Substitutions in a nanobody directed at a putative quinol monooxygenase from Dokdonia

Target sequence: MISVTAIWTIRKGKESEAISALKILASKVEALEPDTLLYIPQSINTKGYSNPTPNPNDILFVEMYKDQAAFDFHLYGPNGEKDPSGSFVDFVNEYGHLFEWDDTTNMPKMIVTALSAFTGFVREGMTFHCKP

Starting nanobody sequence: QVQLVESGGGSVQAGGSLRLSCAASGYRYLVTAMAWFRQAPGKGDERVAVIYIPRREINYADSVKGRFTISQDNAKNTVYLQMNSLKPEDTALYYCASERSAPFGPPETNWGQGTQVTVSS

Computed backbone of the complex, before any changes:
Amino acid sequence: MISVTAIWTIRKGKESEAISALKILASKVEALEPDTLLYIPQSINTKGYSNPTPNPNDILFVEMYKDQAAFDFHLYGPNGEKDPSGSFVDFVNEYGHLFEWDDTTNMPKMIVTALSAFTGFVREGMTFHCKP
Amino acid sequence: QVQLVESGGGSVQAGGSLRLSCAASGYRYLVTAMAWFRQAPGKGDERVAVIYIPRREINYADSVKGRFTISQDNAKNTVYLQMNSLKPEDTALYYCASERSAPFGPPETNWGQGTQVTVSS
């Protein structure tokens, strides 16, 4: 099992369009990636407790993949790195201009942390309620 | 094999126009930038135009700004350079480059062989 957190930053003035694009992304991941076990893009709760104060245009993704093959599938699609397609590539191609960009990698600016869960639980029968 | 194929070069009189094409083939990585460079006789290489494809940004060298236009075919990894109001000093070998990026790998740059543009007085 592979856990990942990612932070992307929405460009000033693109907030509404970026949120709409992220909803489409989450729906595609749910539909097309059965081994992506958890995928939650989240905006900053400006009325919530934060320390230090975050950039209000940050989007934090909380992600969990069955294994490395599931993560690679998310990044590159069914044909792998040599012929990339799928949810991540399509999102960058169509919507990457809505986010702050990293000039050195020529990709959207992102802070990605790969994680190894050593303990924890999910309650049986939980339903995720962010969908209508 | 990754290949960049330029076309559209040739000879033209000053004030004329040419349109160059650069097509990438051989693999299907995410193409994140394509650029046109030129090398004139006795001079170093100059990047004349670059298009950052998912970023939707374009930059030109001052020497060609207002005269040259870079554009892309959205369905293909192909870019064009429309060169208007050509001057003898635009005479050069024009070649393209592509940058391909991956989420967690280093970017890869590939270069074409070039197409000659000659502008006579």
């Amino acid at each position: 099992m592979i856990s990942v957190t990612a932070i992307w930053t929405i460009r000033k003035g693109k907030e509404s369009e970026a949120i709409s694009a992220l909803k489409i992304l989450a729906s595609k991941v749910e539909a097309l990636e059965p081994d992506t076990l958890l995928y939650i893009p989240q905006s900053i709760n400006t009325k919530g407790y934060s320390n230090p104060t975050p950039n209000p245009n940050d989007i934090l993704f909380v992600e969990m993949y069955k294994d490395q093959a599931a993560f690679d599938f998310h990044l590159y699609g069914p044909n792998g790195e040599k012929d990339p397609s799928g949810s991540f590539v399509d999102f960058v191609n169509e919507y990457g201009h809505l986010f702050e960009w990293d000039d050195t990698t020529n990709m959207p600016k992102m802070i990605v942390t790969a994680l190894s869960a050593f303990t924890g639980f999910v309650r049986e029968g939980m339903t995720f309620h962010c969908k209508p | 094999q990754v290949q960049l194929v330029e076309s559209g070069g040739g000879s033209v009189q000053a004030g004329g126009s040419l349109r160059l094409s650069c097509a990438a083939s051989g693999y299907r990585y995410l193409v994140t930038a394509m650029a046109w460079f030129r090398q004139a006789p006795g001079k170093g290489d100059e990047r004349v135009a670059v298009i950052y494809i998912p970023r939707r940004e374009i930059n030109y060298a001052d020497s060609v700004k207002g005269r040259f236009t870079i554009s892309q075919d959205n369905a293909k990894n192909t870019v064009y350079l429309q060169m208007n109001s050509l001057k003898p000093e635009d005479t050069a070998l024009y070649y393209c480059a592509s940058e391909r990026s991956a989420p967690f790998g280093p970017p890869e740059t590939n270069w074409g062989q070039g197409t000659q543009v000659t502008v006579s007085s």

The site on the putative monooxygenase is formed mainly by helices and loops. The nanobody's CDR3 lies against hydrophobic target residues, including L75, Y76 and F88. CDR2 meets target V92, N93, H97 and W101, while CDR1 reaches target P84 and N106. Numbering is sequential along each chain, not by an antibody scheme. All structures and effects on binding are computed rather than measured. Each variant is made from, and compared with, the best design so far, called the reference.

R56H is expected to weaken the complex with the target. In CDR2, R56 rests against target H97 and hydrogen-bonds to it and to the target's E94 backbone. Histidine may be too short to do the same, but the variant cannot be placed reliably. Arginine stays.

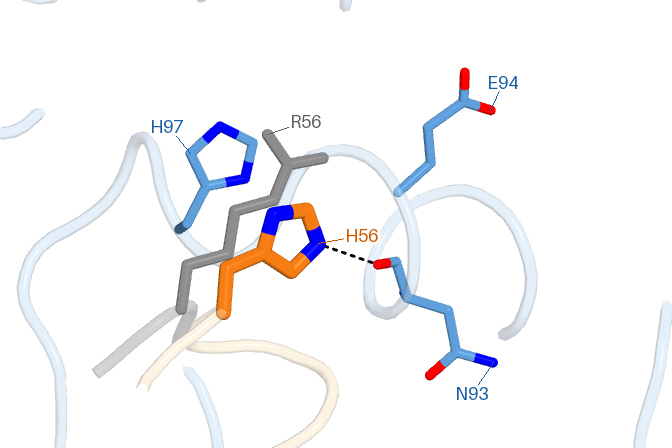
R56H is shown with target N93, E94 and H97, with the old side chain gray, the new one orange and target residues blue. Dashes in these pictures mark polar contacts in a single prediction; the text counts only contacts that most of the models share.

Following G105R, predicted binding is enhanced. The CDR3 glycine has no stable partner, whereas arginine lies against target E81 and forms a salt bridge, the likely source of the gain. Nearby, binder A102 and P103 gain contacts with target Y76, although binder F104 loses target F71. This variant becomes the reference.

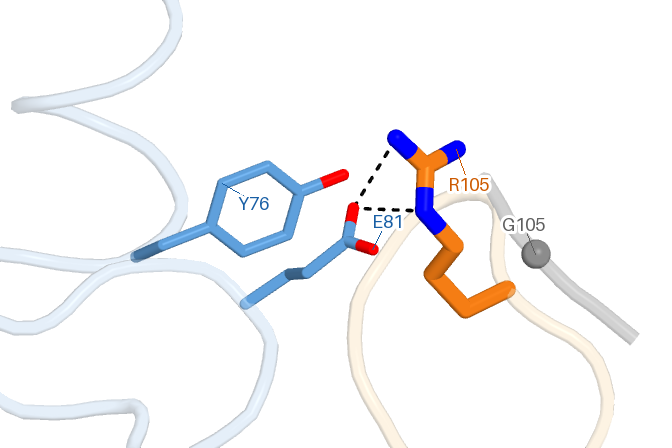
G105R is shown with target Y76 and E81.

With P103H, the binder's modelled hold is much looser. The CDR3 proline nestles among target L75, Y76, F88 and M107, and its backbone hydrogen-bonds to that tyrosine. No dependable pose emerges for histidine, whose larger, polar ring plausibly suits this hydrophobic patch poorly. Proline is retained.

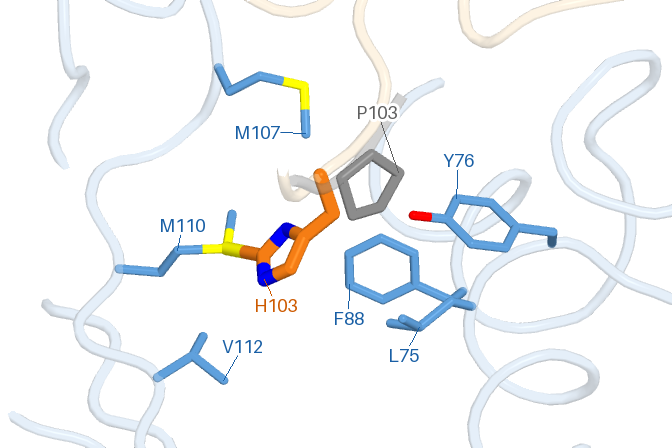
P103H is shown with target L75, Y76, F88 and M107.

For R56P, predicted binding is far lower, and the reference stands. Arginine here keeps its packing and hydrogen bond with target H97. Proline cannot donate a hydrogen bond and may distort CDR2, though the variant's placement is too uncertain to confirm this.

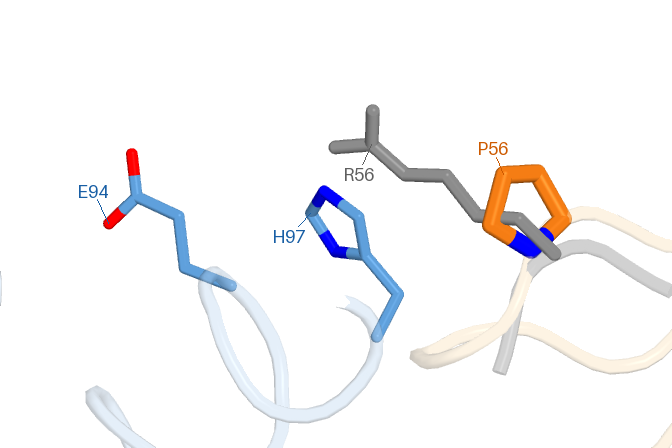
R56P is shown with target E94 and H97.

Together, Y29W, P54Y and P103M are expected to lower affinity sharply. In the reference, CDR1 Y29 contacts target K82 and P84, CDR2 P54 contacts target V92, N93 and W101, and binder P103 occupies the hydrophobic patch. Larger side chains may crowd these sites, but the geometry is unresolved and no substitution can be singled out. None is kept.

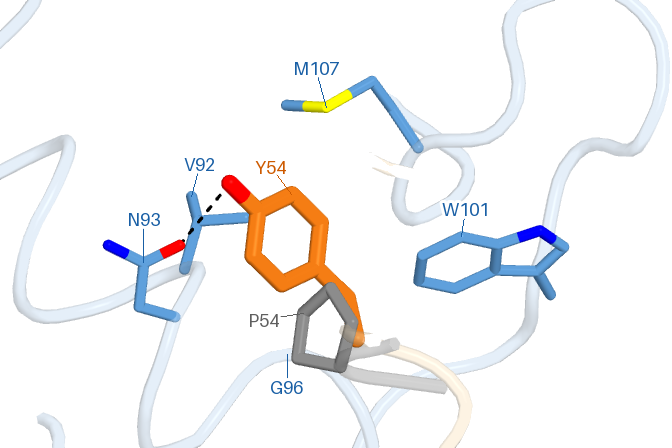
P54Y is shown with target V92, N93 and W101.

Applied to the reference, L30V is predicted to disfavor binding. The CDR1 leucine spans target V89, V92, N93 and M107, of which valine retains only V89. The shorter side chain apparently cannot cover this largely nonpolar surface, and leucine stays.

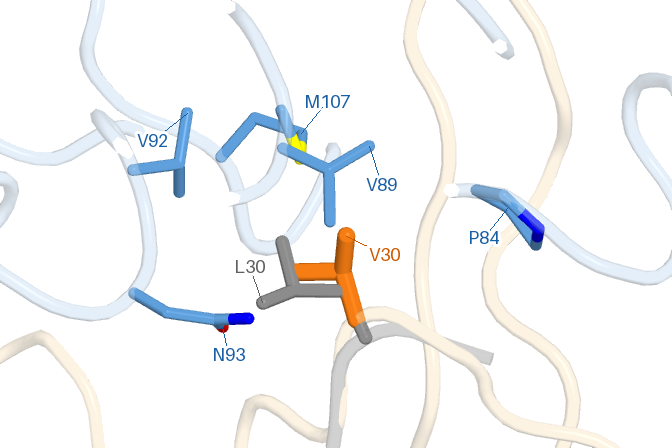
L30V is shown with target V89, V92, N93 and M107.

The combination of E57W, S101Y and R105P is expected to weaken the complex greatly, and is discarded. It removes the salt bridges from CDR2 E57 to target R11 and from CDR3 R105 to target E81. It also puts a bulky ring in place of a CDR3 serine that hydrogen-bonds to the backbone of target T105 and N106. Any of these could matter, and no trustworthy pose is available.

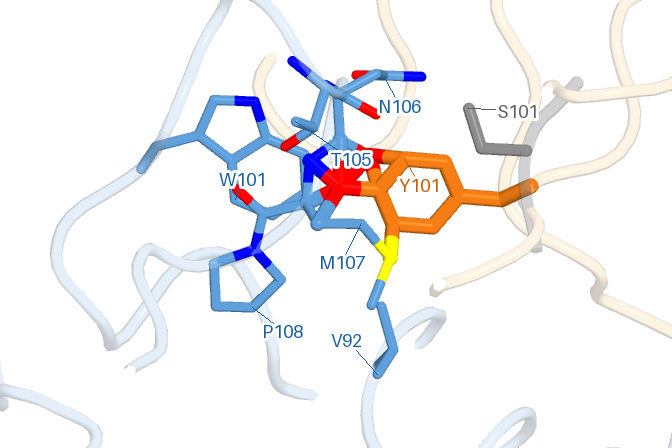
S101Y is shown with target T105, N106 and M107.

Following F104Y, computed binding is reduced. The CDR3 phenylalanine contacts target L75 and V112, and tyrosine keeps these while adding target F71. Elsewhere, binder R28 loses a salt bridge to target D83, while binder R56 regains its bond to target E94. These mixed changes do not clearly explain the result. Phenylalanine remains.

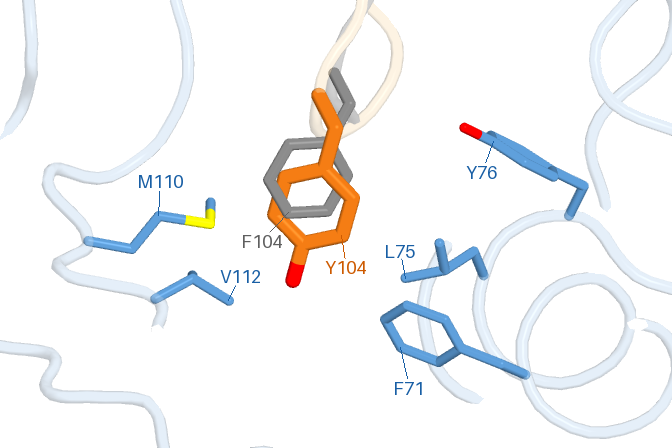
F104Y is shown with target F71, L75 and V112.

With P54Q, the modelled hold on the target is tighter. Glutamine preserves this CDR2 position's packing against target V92, N93 and W101 and its main-chain hydrogen bond with target H97. Its amide adds a hydrogen bond to target N93, which probably accounts for the improvement. The variant becomes the reference.

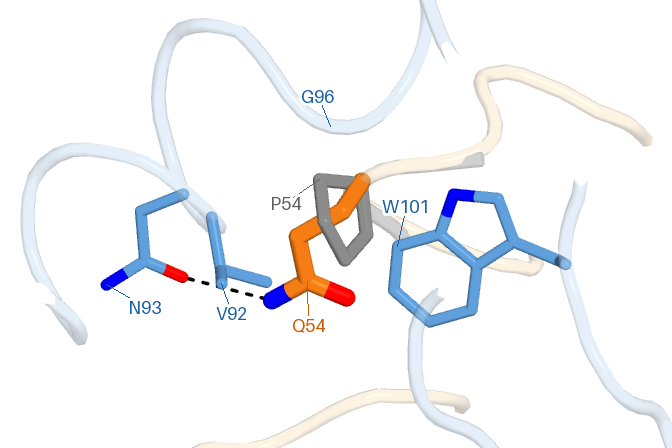
P54Q is shown with target V92, N93 and W101.

For R55F, predicted binding is much lower. The CDR2 arginine lies against target W101 and pairs with the charge of target D103. Phenylalanine touches target R11, H97 and W101 but forfeits the salt bridge, and neighboring binder Q54 loses its hydrogen bonds to target N93 and H97. Extra packing seems a poor exchange for these polar contacts, and arginine is kept.

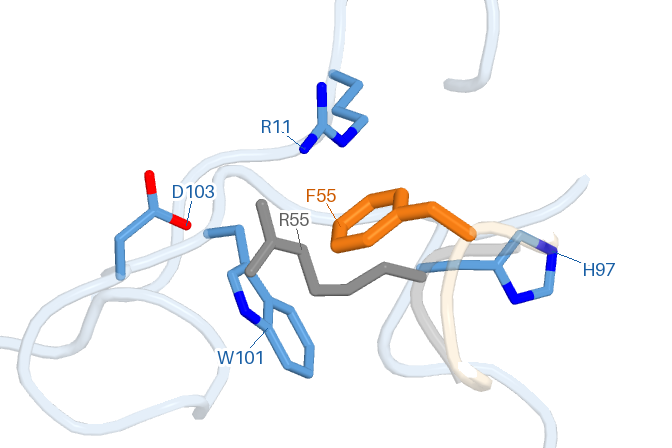
R55F is shown with target R11, H97, W101 and D103.

Jointly, R28T, E99Q, R100Q and A102F are expected to raise affinity, and all enter the reference. In CDR1, T28 gives up a main-chain bond to target D83 and only grazes that loop, while binder Y29 gains contacts with target L75, Y76 and V89. In CDR3, Q99 keeps the hydrogen bond to target N106 and adds packing, and position 100 still has no consistent partner. Binder F102 contacts target E81, whereas alanine met target Y76. The individual contributions cannot be separated.

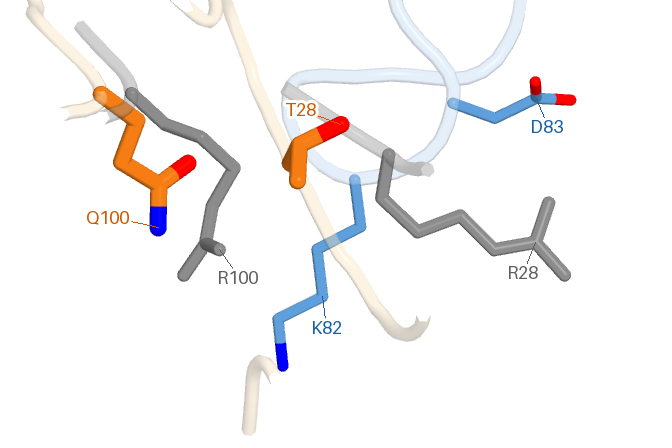
R28T and R100Q are shown with target K82 and D83.

Applied to the reference, A33L, F102W and R105K are predicted to favor binding, and all are carried forward. Binder W102 settles among target L75, Y76, P84, F88 and V89 and hydrogen-bonds to the tyrosine, a setting suited to a large ring with a polar NH. Binder Y29 leaves that patch and hydrogen-bonds to target E81. CDR1 position 33 still only brushes target N106, and lysine preserves the salt bridge to target E81. Tryptophan changes the contacts most, but its effect is not isolated.

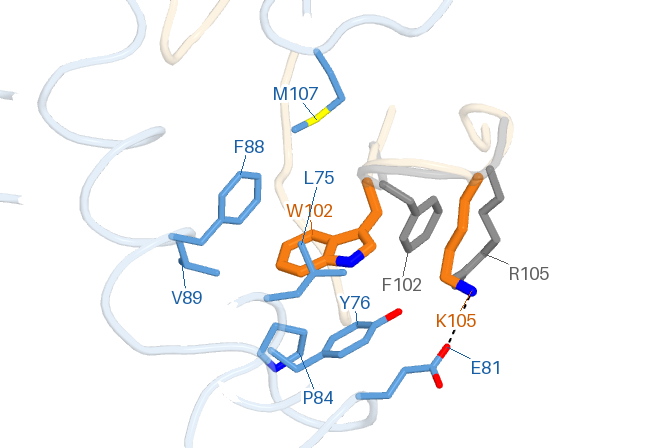
F102W and R105K are shown with target L75, Y76, E81, P84, F88 and V89.

K105R is expected to leave the complex about as strong as before. Either CDR3 side chain forms the salt bridge to target E81, suggesting that positive charge matters more than shape. Binder Y29 loses its hydrogen bond to that glutamate without evident cost. The reference keeps lysine.

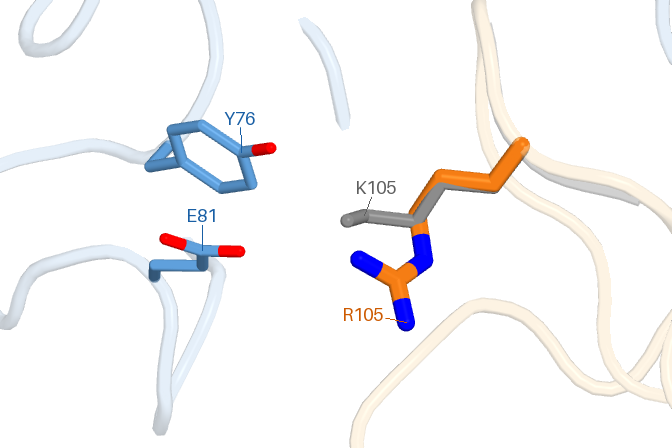
K105R is shown with target Y76 and E81.

Following Y29W, Y52W and R56Y, predicted binding is reduced, and the reference stands. Binder W29 trades the hydrogen bond to target E81 for contact with target Y76 and V89, while CDR2 position 52 remains marginal beside target N106. Binder Y56 still rests on target H97 but lacks arginine's hydrogen bonds. The lost polar contacts are a plausible shared cause.

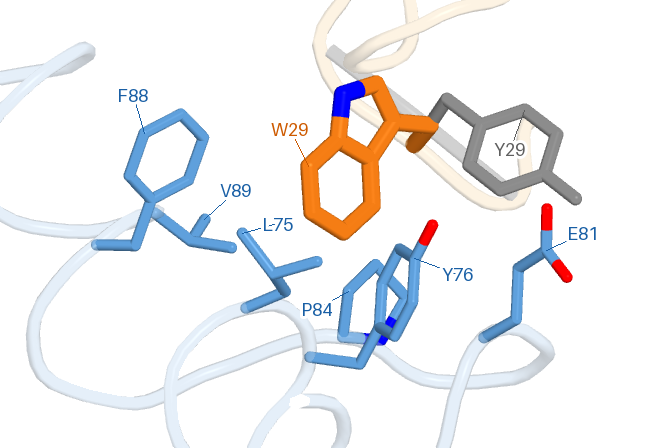
Y29W is shown with target Y76, E81, P84 and V89.

With L33S, Q54P, W102S and P103V, the modelled hold is far looser, and none is kept. Binder S33 gains a hydrogen bond to target N106, but binder P54 loses the one to target N93. In CDR3, S102 scarcely reaches the target, and V103 retains only target F88. Uncovering the hydrophobic patch probably contributes, although the effects are confounded.

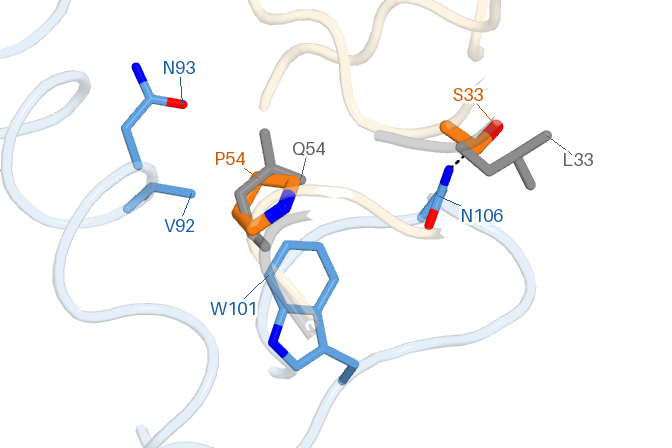
Q54P and L33S are shown with target V92, N93, W101 and N106.

The best design carries R28T, A33L, P54Q, E99Q, R100Q, A102W and G105K. It is predicted to bind far better than the starting nanobody, with a confidently modelled interface.

Final sequence: QVQLVESGGGSVQAGGSLRLSCAASGYTYLVTLMAWFRQAPGKGDERVAVIYIQRREINYADSVKGRFTISQDNAKNTVYLQMNSLKPEDTALYYCASQQSWPFKPPETNWGQGTQVTVSS

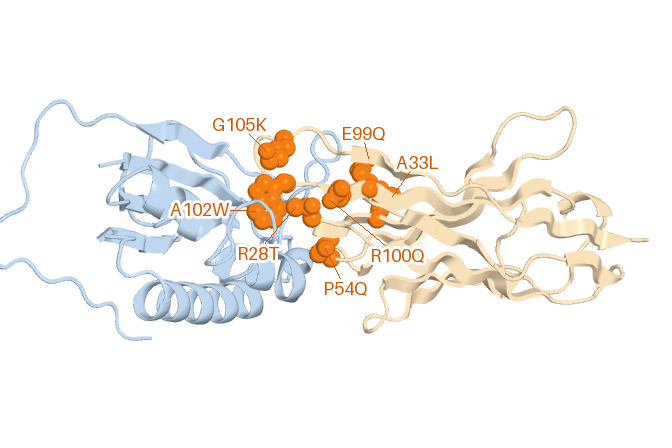
The final complex is shown with the target pale blue, the binder pale orange and side chains that differ from the start as orange spheres.

The predictions favor a binder that covers the target's hydrophobic surface around L75, Y76 and F88, using tryptophan at binder position 102, proline at 103 and phenylalanine at 104, while binder L30 reaches target V92 and M107. Around this core they favor matched polar groups: lysine or arginine at binder 105 for target E81, glutamine at 54 for target N93, arginine at 55 for target D103, and arginine at 56 for target E94 and H97. Binder T32, Q99 and S101 supply hydrogen bonds to target N106. The predictions disfavor shortening binder L30, adding a hydroxyl to binder F104, replacing binder P103, or exchanging the CDR2 arginines for ring-bearing residues.